Engineer: The target is a chorismate mutase family protein from the Terrabacteria group: MPVGNTAPLEALRGELDRIDEQLLDIIRRRIECCVRIADHKRENGVPMMQPHRIGIVQQRAAEYGAAHHVDRDFLRRLYEVIIEETCRVEDLVIAGDIAFPATGGGSIPE

The starting binder is a nanobody: QVQLQESGGGLVQAGGSLRLSCAASGSLGFNYRMGWYRQAPGKQRELVAAIYSLGTIDYANSVKGRFTISRDNAANTVYLQMNSLKPEDTAVYYCNVKLSDDYLDSIDYWGQGTQVTVSS

Co-folded model of the target and the binder:
Amino acid sequence: MPVGNTAPLEALRGELDRIDEQLLDIIRRRIECCVRIADHKRENGVPMMQPHRIGIVQQRAAEYGAAHHVDRDFLRRLYEVIIEETCRVEDLVIAGDIAFPATGGGSIPE
Amino acid sequence: QVQLQESGGGLVQAGGSLRLSCAASGSLGFNYRMGWYRQAPGKQRELVAAIYSLGTIDYANSVKGRFTISRDNAANTVYLQMNSLKPEDTAVYYCNVKLSDDYLDSIDYWGQGTQVTVSS
Repeated sequence: MPVGNTAPLEALRGELDRIDEQLLDIIRRRIECCVRIADHKRENGVPMMQPHRIGIVQQRAAEYGAAHHVDRDFLRRLYEVIIEETCRVEDLVIAGDIAFPATGGGSIPE
Repeated sequence: QVQLQESGGGLVQAGGSLRLSCAASGSLGFNYRMGWYRQAPGKQRELVAAIYSLGTIDYANSVKGRFTISRDNAANTVYLQMNSLKPEDTAVYYCNVKLSDDYLDSIDYWGQGTQVTVSS
């Protein structure tokens, strides 16, 4: 009986690779959507001052985790990373020092 | 609600150094960015340095290598160490805290500003 049979493990690693590709693509698309929101705010001067809404998305992620057996603290920390990056991207867009590529698919410069 | 208090501005000769401090009172929550802006007479307010919630740091090109932003999380305080000061650094410096969510809904809190004057 082989110890450490790797054929089933390699199949599972392949499945994970496909999932990671989808995850990366979704993250890219999410960032592109946030760039479009930042452009809209810069172009239209719309102040979004809603203090009671801060943190709602992290809470919803935590509630999703509780309902679907994903660690709540993990999802909260994940959204902390995501929001840090989108906040940084917004600063760059609003400052006007960095132009993004054409809308609807552009990558963030840097 | 967040209150911000800057200190450390003043008059300094070119080539000198100043250290600005900004203490935040109140709850900052999860996703906040602390930063320093400056506004010289007749110019637009510009972001000078930012430190983001997980520690990423960005600087304006005009201050890279001369200015250092840092944060004391326990004291909710951000610092701006300004070395090799030039007359063009003369401005009112504003502390800013930005709270954001993933829809880019945000709230900005501003300090009253502290004057930095660099004489030739």

Where do they meet?

Analyst: On a mostly helical surface of the target. The binder's CDR2 lies along target residues E80 to D91, while CDR3 reaches C34, I37, K41, R53, V57 and the loop around M49. Numbering is sequential along each chain, with no antibody scheme. The structures are computed rather than measured, so every effect on binding is a prediction.

Engineer: Each step changes the parent sequence, the best binder so far. Take R33H, K98L and Y103W. R33 forms a salt bridge with target D91, K98 with E90 and D91, and Y103 grazes I37, R53 and R60. True or false: predicted binding changes very little.

Analyst: False; it deteriorates sharply, and the variant cannot be placed reliably. Removing positive charge opposite the target's acidic pair is a plausible cause, though the three changes cannot be separated.

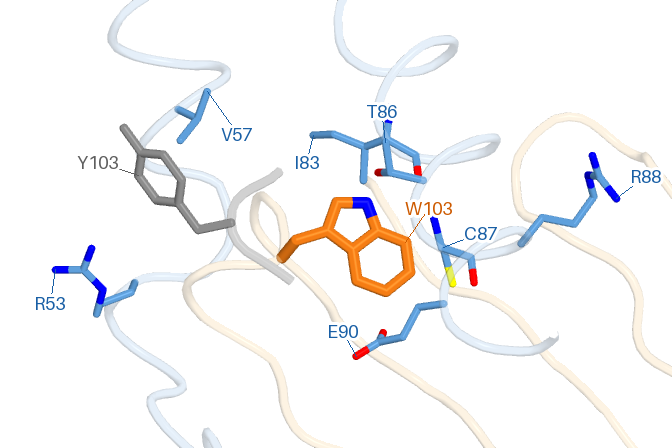
Y103W overlaid on the parent's pose near target R53, V57 and I83, with the old side chain gray, the new one orange and target residues blue. Only one of the repeated predictions is pictured each time, with dashes for its possible hydrogen bonds; the description keeps to bonds found in a majority of the models.

Engineer: Give me a call on T56S, K98G and Y103Q: keep, cut or indifferent? T56 hydrogen-bonds to target E84, K98 pairs with E90 and D91, and Y103 makes only glancing contact.

Analyst: Cut; predicted binding is far worse, with no dependable pose. Serine retains a hydroxyl, but glycine cannot replace lysine's charge. That makes K98G a suspect, without clearing the others.

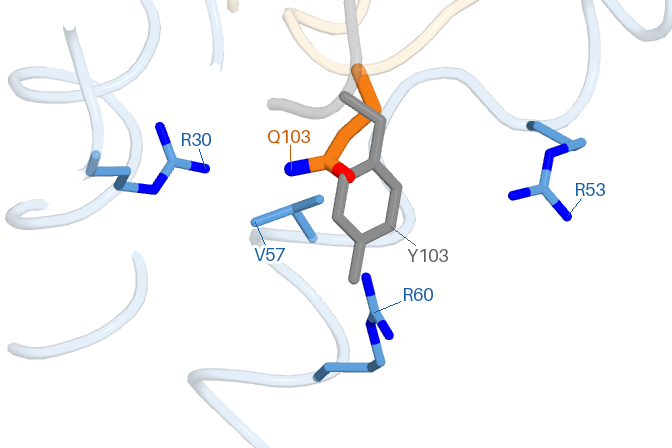
Y103Q with target R30, R53, V57 and R60.

Engineer: Is R33Y alone, at the CDR1 salt bridge to target D91, modelled as a tighter or looser binder?

Analyst: Much looser, and its placement is uncertain. Tyrosine can donate a hydrogen bond but is uncharged, so the result suggests that D91 needs a positive partner here.

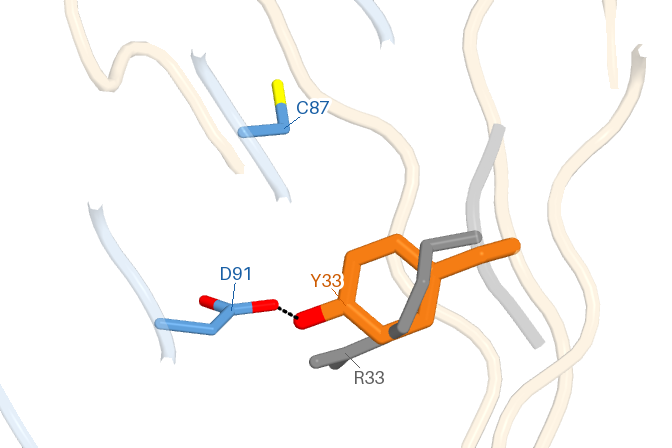
R33Y with target C87 and D91.

Engineer: Do T56N, K98I and S100F hurt binding? T56 bonds to target E84, K98 to E90 and D91, and S100 rests against C87.

Analyst: Yes, they are predicted to hurt, and no trustworthy pose emerges. Isoleucine cannot pair with the acids, and phenylalanine may crowd C87, but neither effect is isolated.

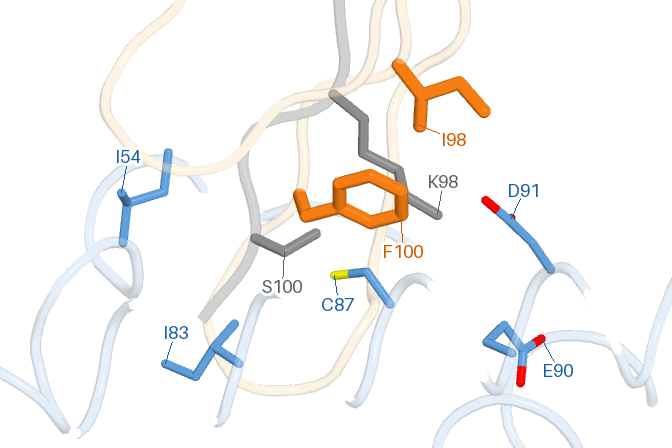
S100F and K98I with target I83, C87, E90 and D91.

Engineer: Y52 in CDR2 lies against target E84, C87, R88 and D91, and hydrogen-bonds to D91. What is the predicted effect of Y52E?

Analyst: Negative, strongly so. The models settle on no clear arrangement. Glutamate gives up the ring's broad surface and would put a negative charge between target E84 and D91, probably causing repulsion.

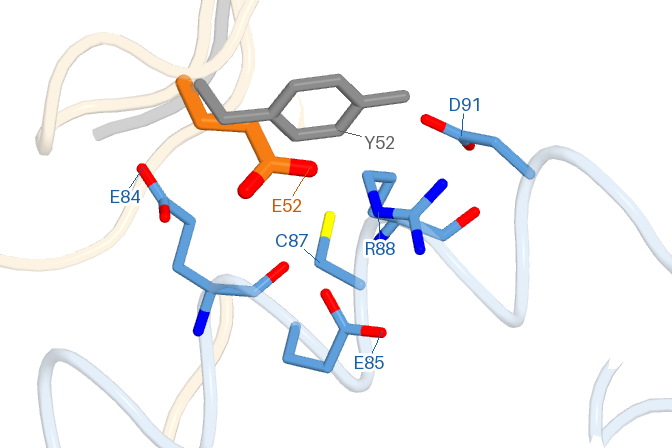
Y52E overlaid on the parent's pose near target E84, C87, R88 and D91.

Engineer: The backbone of G55 hydrogen-bonds to target E84. True or false: G55R leaves predicted binding much as it is.

Analyst: False; it deteriorates, and the pose is unresolved. Arginine might seem a good match for glutamate, but the existing bond uses the main chain. The turn may need a backbone shape that glycine adopts most easily.

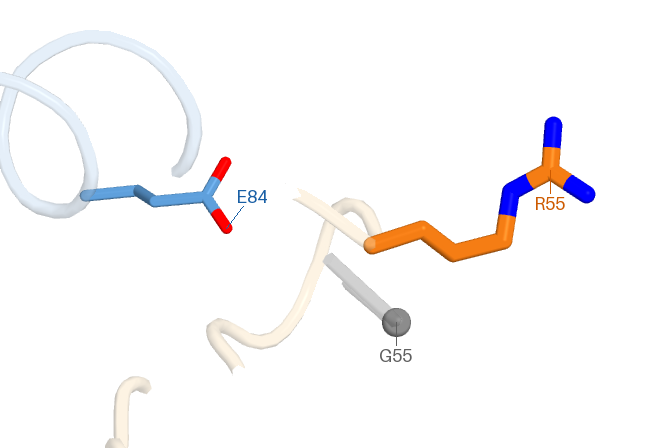
G55R with target E84.

Engineer: Keep or cut S53N, L54V and L104D? S53 brushes target E80 and E84. L54 contacts E80, V81 and E84, with a backbone bond to E84. L104 nestles among C34, I37, T86 and E90, with a backbone bond to K41.

Analyst: Cut; computed binding falls steeply, leaving no credible pose. Aspartate seems ill suited to a partly nonpolar pocket beside target E90, and valine shortens the reach at 54. Any of the three could contribute.

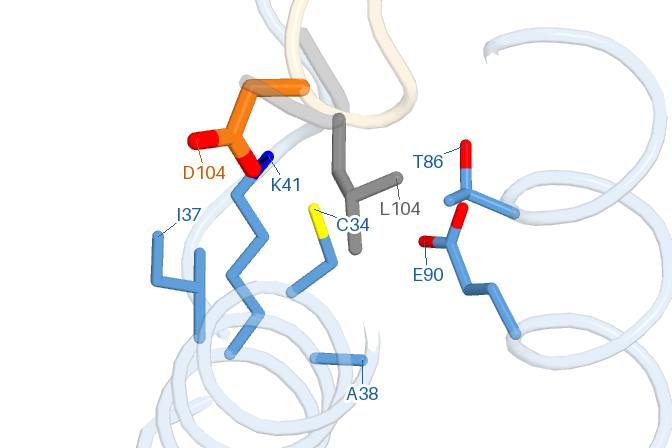
L104D with target C34, I37, K41, T86 and E90.

Engineer: Are S53Y, L54K and I107L expected to bind tighter or looser? S53 is marginal, L54 covers target E80, V81 and E84, and I107 touches M49 and P51.

Analyst: Far looser, with no reliable placement. Lysine could in principle pair with the nearby acids, but it may cover target V81 poorly, and tyrosine adds bulk next door. The cause stays unassigned.

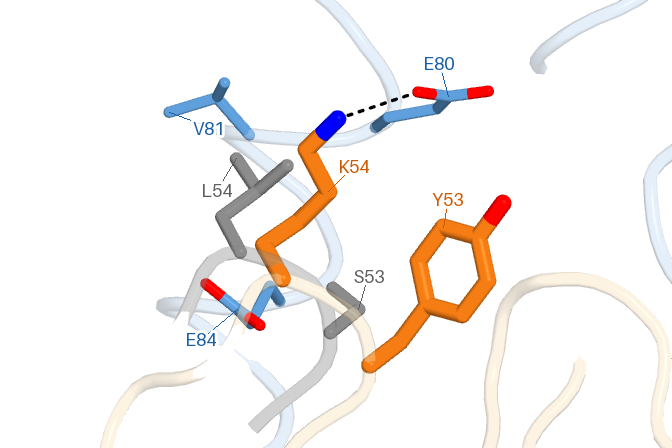
L54K and S53Y with target E80, V81 and E84.

Engineer: Does I107V hurt, given that I107 sits against target M49 and P51?

Analyst: No, predicted binding is essentially unchanged. Valine keeps target P51 and trades M49 for M48, while binder D102 loses contact with I83. This loop seems to tolerate a smaller nonpolar partner. With no gain, the parent sequence stays.

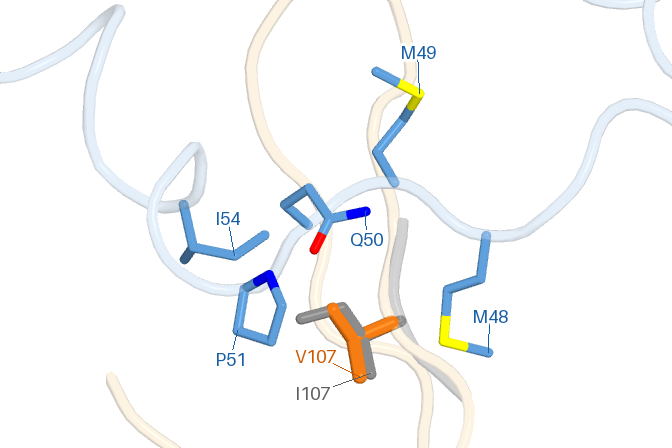
I107V with target M48, M49 and P51.

Engineer: D102 in CDR3 forms a salt bridge with target R30 and touches V57 and I83. What is the predicted effect of D102N?

Analyst: Positive. N102 keeps both nonpolar contacts and bonds to target R30 through its backbone. Binder D105 gains contact with R53, and S106 a backbone bond with M49, while L54 loses E80 and L104 loses T86. Holding a charge beside nonpolar residues may cost more than the salt bridge repays. D102N enters the parent sequence.

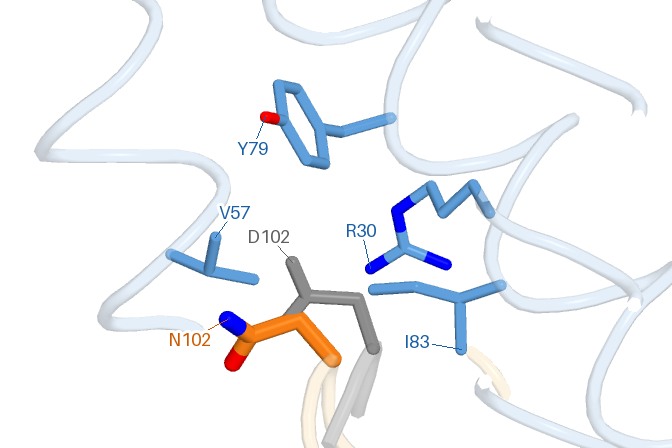
D102N with target R30, V57, Y79 and I83.

Engineer: S106 now shares a backbone hydrogen bond with target M49. True or false: S106Y makes little difference to predicted binding.

Analyst: False; it deteriorates greatly. Tyrosine reaches target M48 and E90, but the M49 bond disappears. Binder L54 regains E80, while N31 loses its bond to E80's backbone and D105 its packing against R53. The ring may disturb how CDR3 sits.

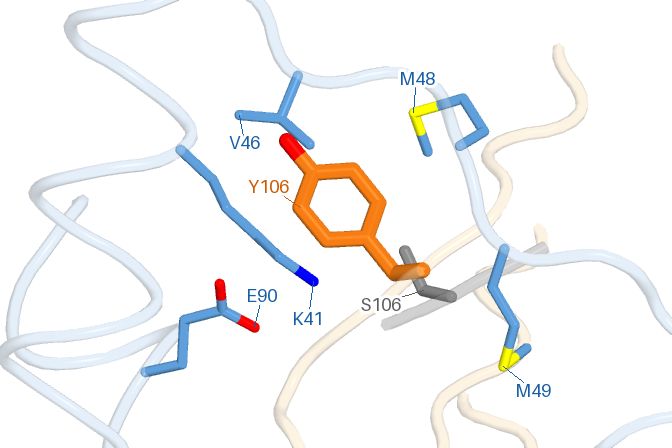
S106Y with target M48, M49 and E90.

Engineer: What is your call on K98D, at the salt bridges to target E90 and D91?

Analyst: Cut; predicted binding is much worse, and no convincing pose remains. This single change sets an acid against two acids, probably turning attraction into repulsion. It fits the earlier losses involving uncharged residues at 98.

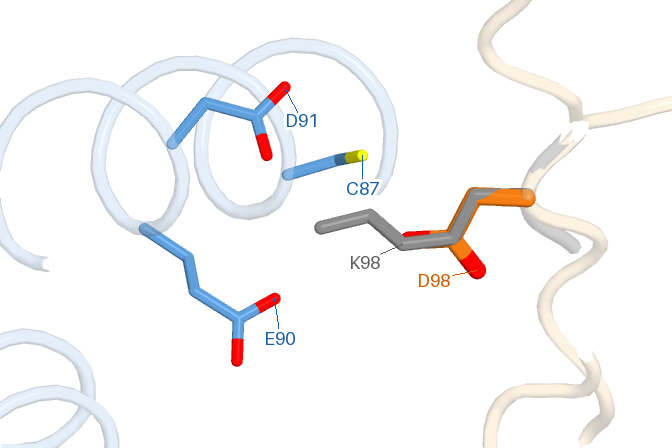
K98D overlaid on the parent's pose near target C87, E90 and D91.

Engineer: Consider S100T, N102A and I107V. S100 touches target C87, N102 touches V57 and I83 with a backbone bond to R30, and I107 meets M49 and P51. Tighter or looser?

Analyst: Tighter, by prediction, and all three join the parent sequence. T100 keeps target C87, V107 keeps P51, and A102 holds its contacts while adding Y79. Binder Y103 now meets V57 and bonds to R60, and L104 regains T86. Binder N31 loses its bond to E80, and D101 loses M49 and a salt bridge with R53. Alanine may seat the loop more snugly, but credit belongs to the group; I107V alone was neutral earlier.

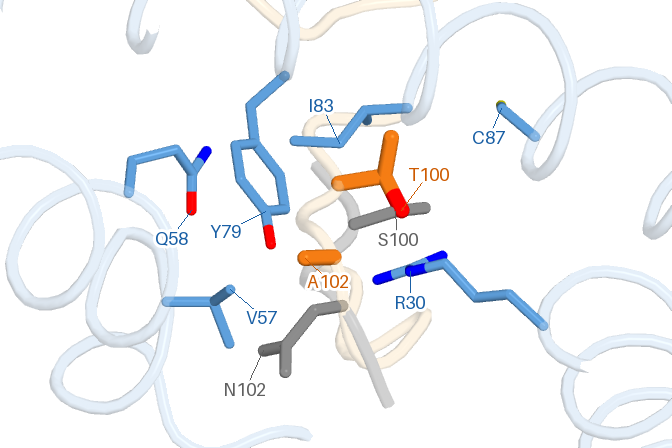
N102A and S100T with target R30, V57, Y79, I83 and C87.

Engineer: With Y103 against target V57 and hydrogen-bonded to R60, does Y103R hurt?

Analyst: Yes, modelled binding suffers. Arginine keeps target V57 but loses the R60 bond, although binder V107 gains M48 and M49. A positive charge is probably unwelcome near target R53 and R60.

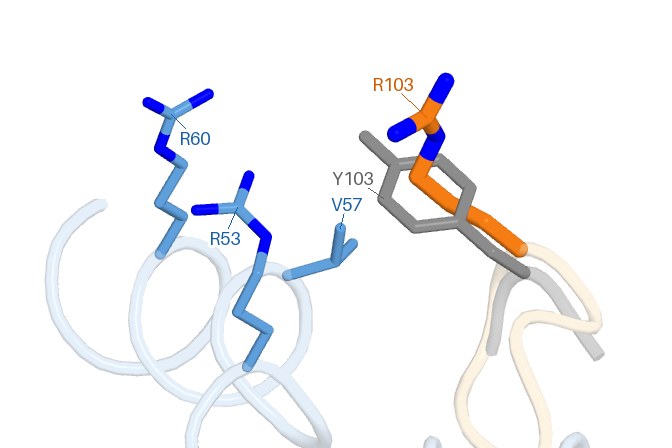
Y103R with target R53, V57 and R60.

Engineer: In this parent sequence, S106 only skims target K41 and M49. What does S106Y do here?

Analyst: Negative, the predictions say. Yet tyrosine contacts target K41 and M48, bonds to the backbone of V46 and shares a backbone bond with M49, while binder V107 gains M48. These added contacts do not explain the loss.

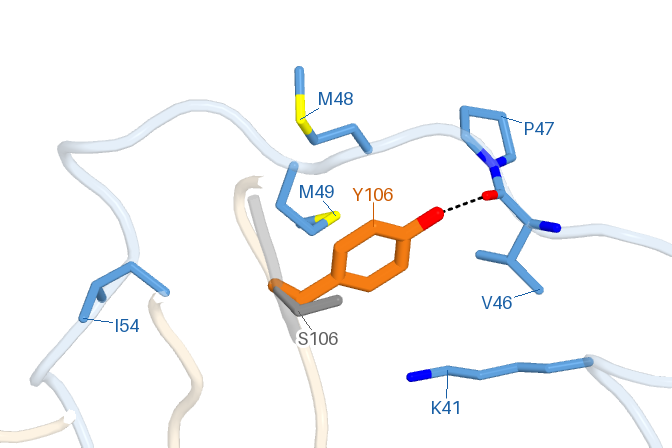
S106Y with target K41, V46, M48 and M49.

Engineer: Take F30V, D101Q and L104I. Binder F30 has no lasting contact, D101 touches target I54, and L104 sits among C34, I37, T86 and E90, backbone-bonded to K41. True or false: predicted binding hardly moves.

Analyst: False; it drops steeply, and the pose becomes uncertain. Isoleucine branches closer to the backbone than leucine and may fit the pocket badly, but the other changes could also reshape the loops.

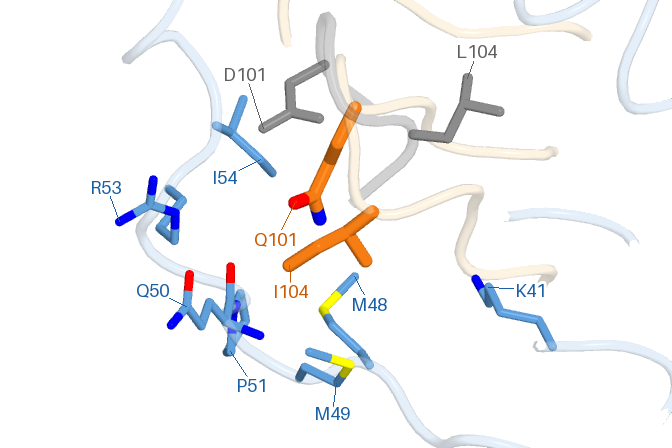
L104I and D101Q with target K41, M49, R53 and I54.

Engineer: Keep or cut S53R, K98R and D101E? S53 grazes target E84, K98 pairs with E90 and D91, and D101 touches I54.

Analyst: Cut; predicted binding worsens greatly. R98 keeps its salt bridges, binder R53 adds one with target E80, and E101 touches M49. But the pose shifts, and although binder N31, S106 and V107 gain contacts, G55 and T56 lose their bonds to E84. That loss may outweigh the gains; which change causes it is unclear.

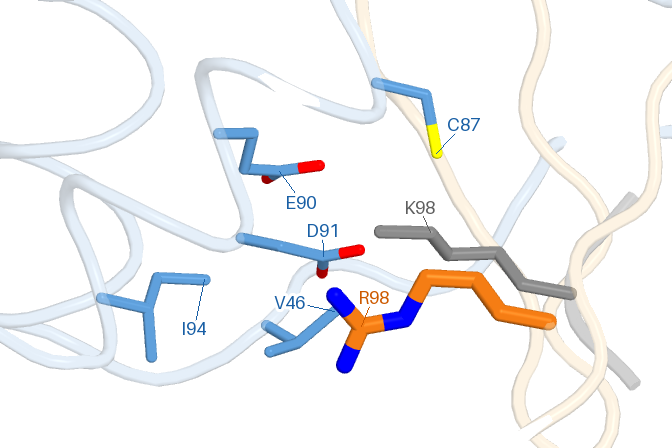
K98R with target C87, E90 and D91.

Engineer: Are N31S, R33L and Y103K predicted tighter or looser? N31 touches target I83, R33 pairs with D91, and Y103 meets V57 and bonds to R60.

Analyst: Much looser, with no well-defined pose. Leucine removes the charge facing target D91, and lysine brings one near R60. Both echo earlier single changes, though their shares here are unknown.

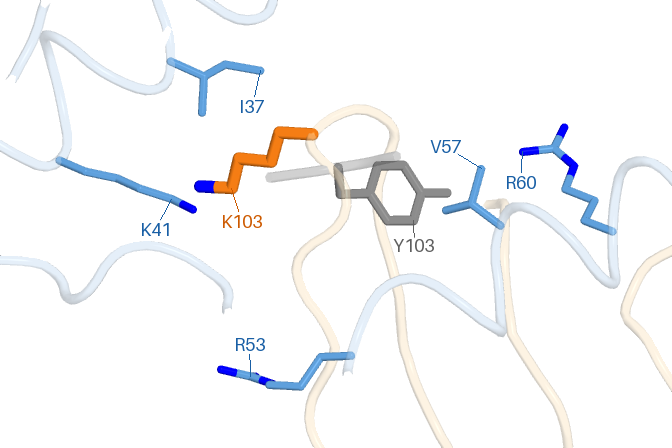
Y103K with target R53, V57 and R60.

Engineer: Which design comes out best overall?

Analyst: The one carrying S100T, D102A and I107V relative to the start. Its predicted binding is far better, with moderate confidence in the interface: QVQLQESGGGLVQAGGSLRLSCAASGSLGFNYRMGWYRQAPGKQRELVAAIYSLGTIDYANSVKGRFTISRDNAANTVYLQMNSLKPEDTAVYYCNVKLTDAYLDSVDYWGQGTQVTVSS

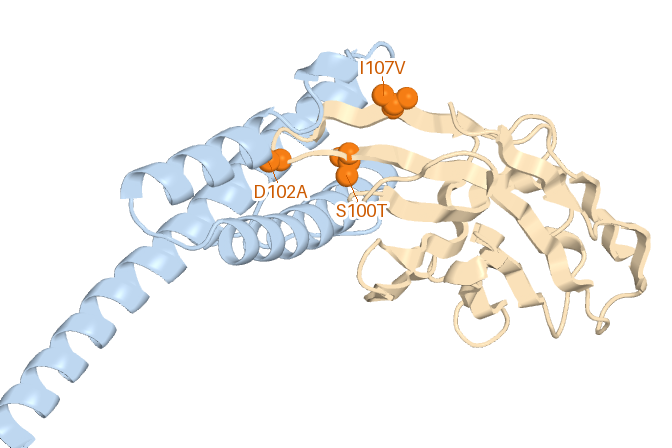
The final complex, with the target pale blue, the binder pale orange and side chains that differ from the start as orange spheres.

Engineer: So what does this target want from a binder?

Analyst: The predictions favor positive side chains, R33 and K98, facing the target's acidic E90 and D91 patch, with aromatic Y52 alongside. They favor glycine at 55, in a CDR2 turn where L54, G55 and T56 bond to target E84. Binder D58 and D105 pair with target R88 and R53 in the model, though neither is tested.

In CDR3, they favor a small, uncharged residue at 102 beside target V57, Y79 and I83, and tyrosine at 103 to reach R60. Leucine at 104 occupies the pocket by target C34 and I37, though the evidence for it comes from combined changes. Serine or threonine fits at 100, and isoleucine or valine at 107.

Avoid acids at 52 and 98, loss of charge at 33, arginine at 55, positive charge at 103 and tyrosine at 106. An extra contact or salt bridge is no guarantee of better predicted binding, especially when the bonds to target E84 are lost.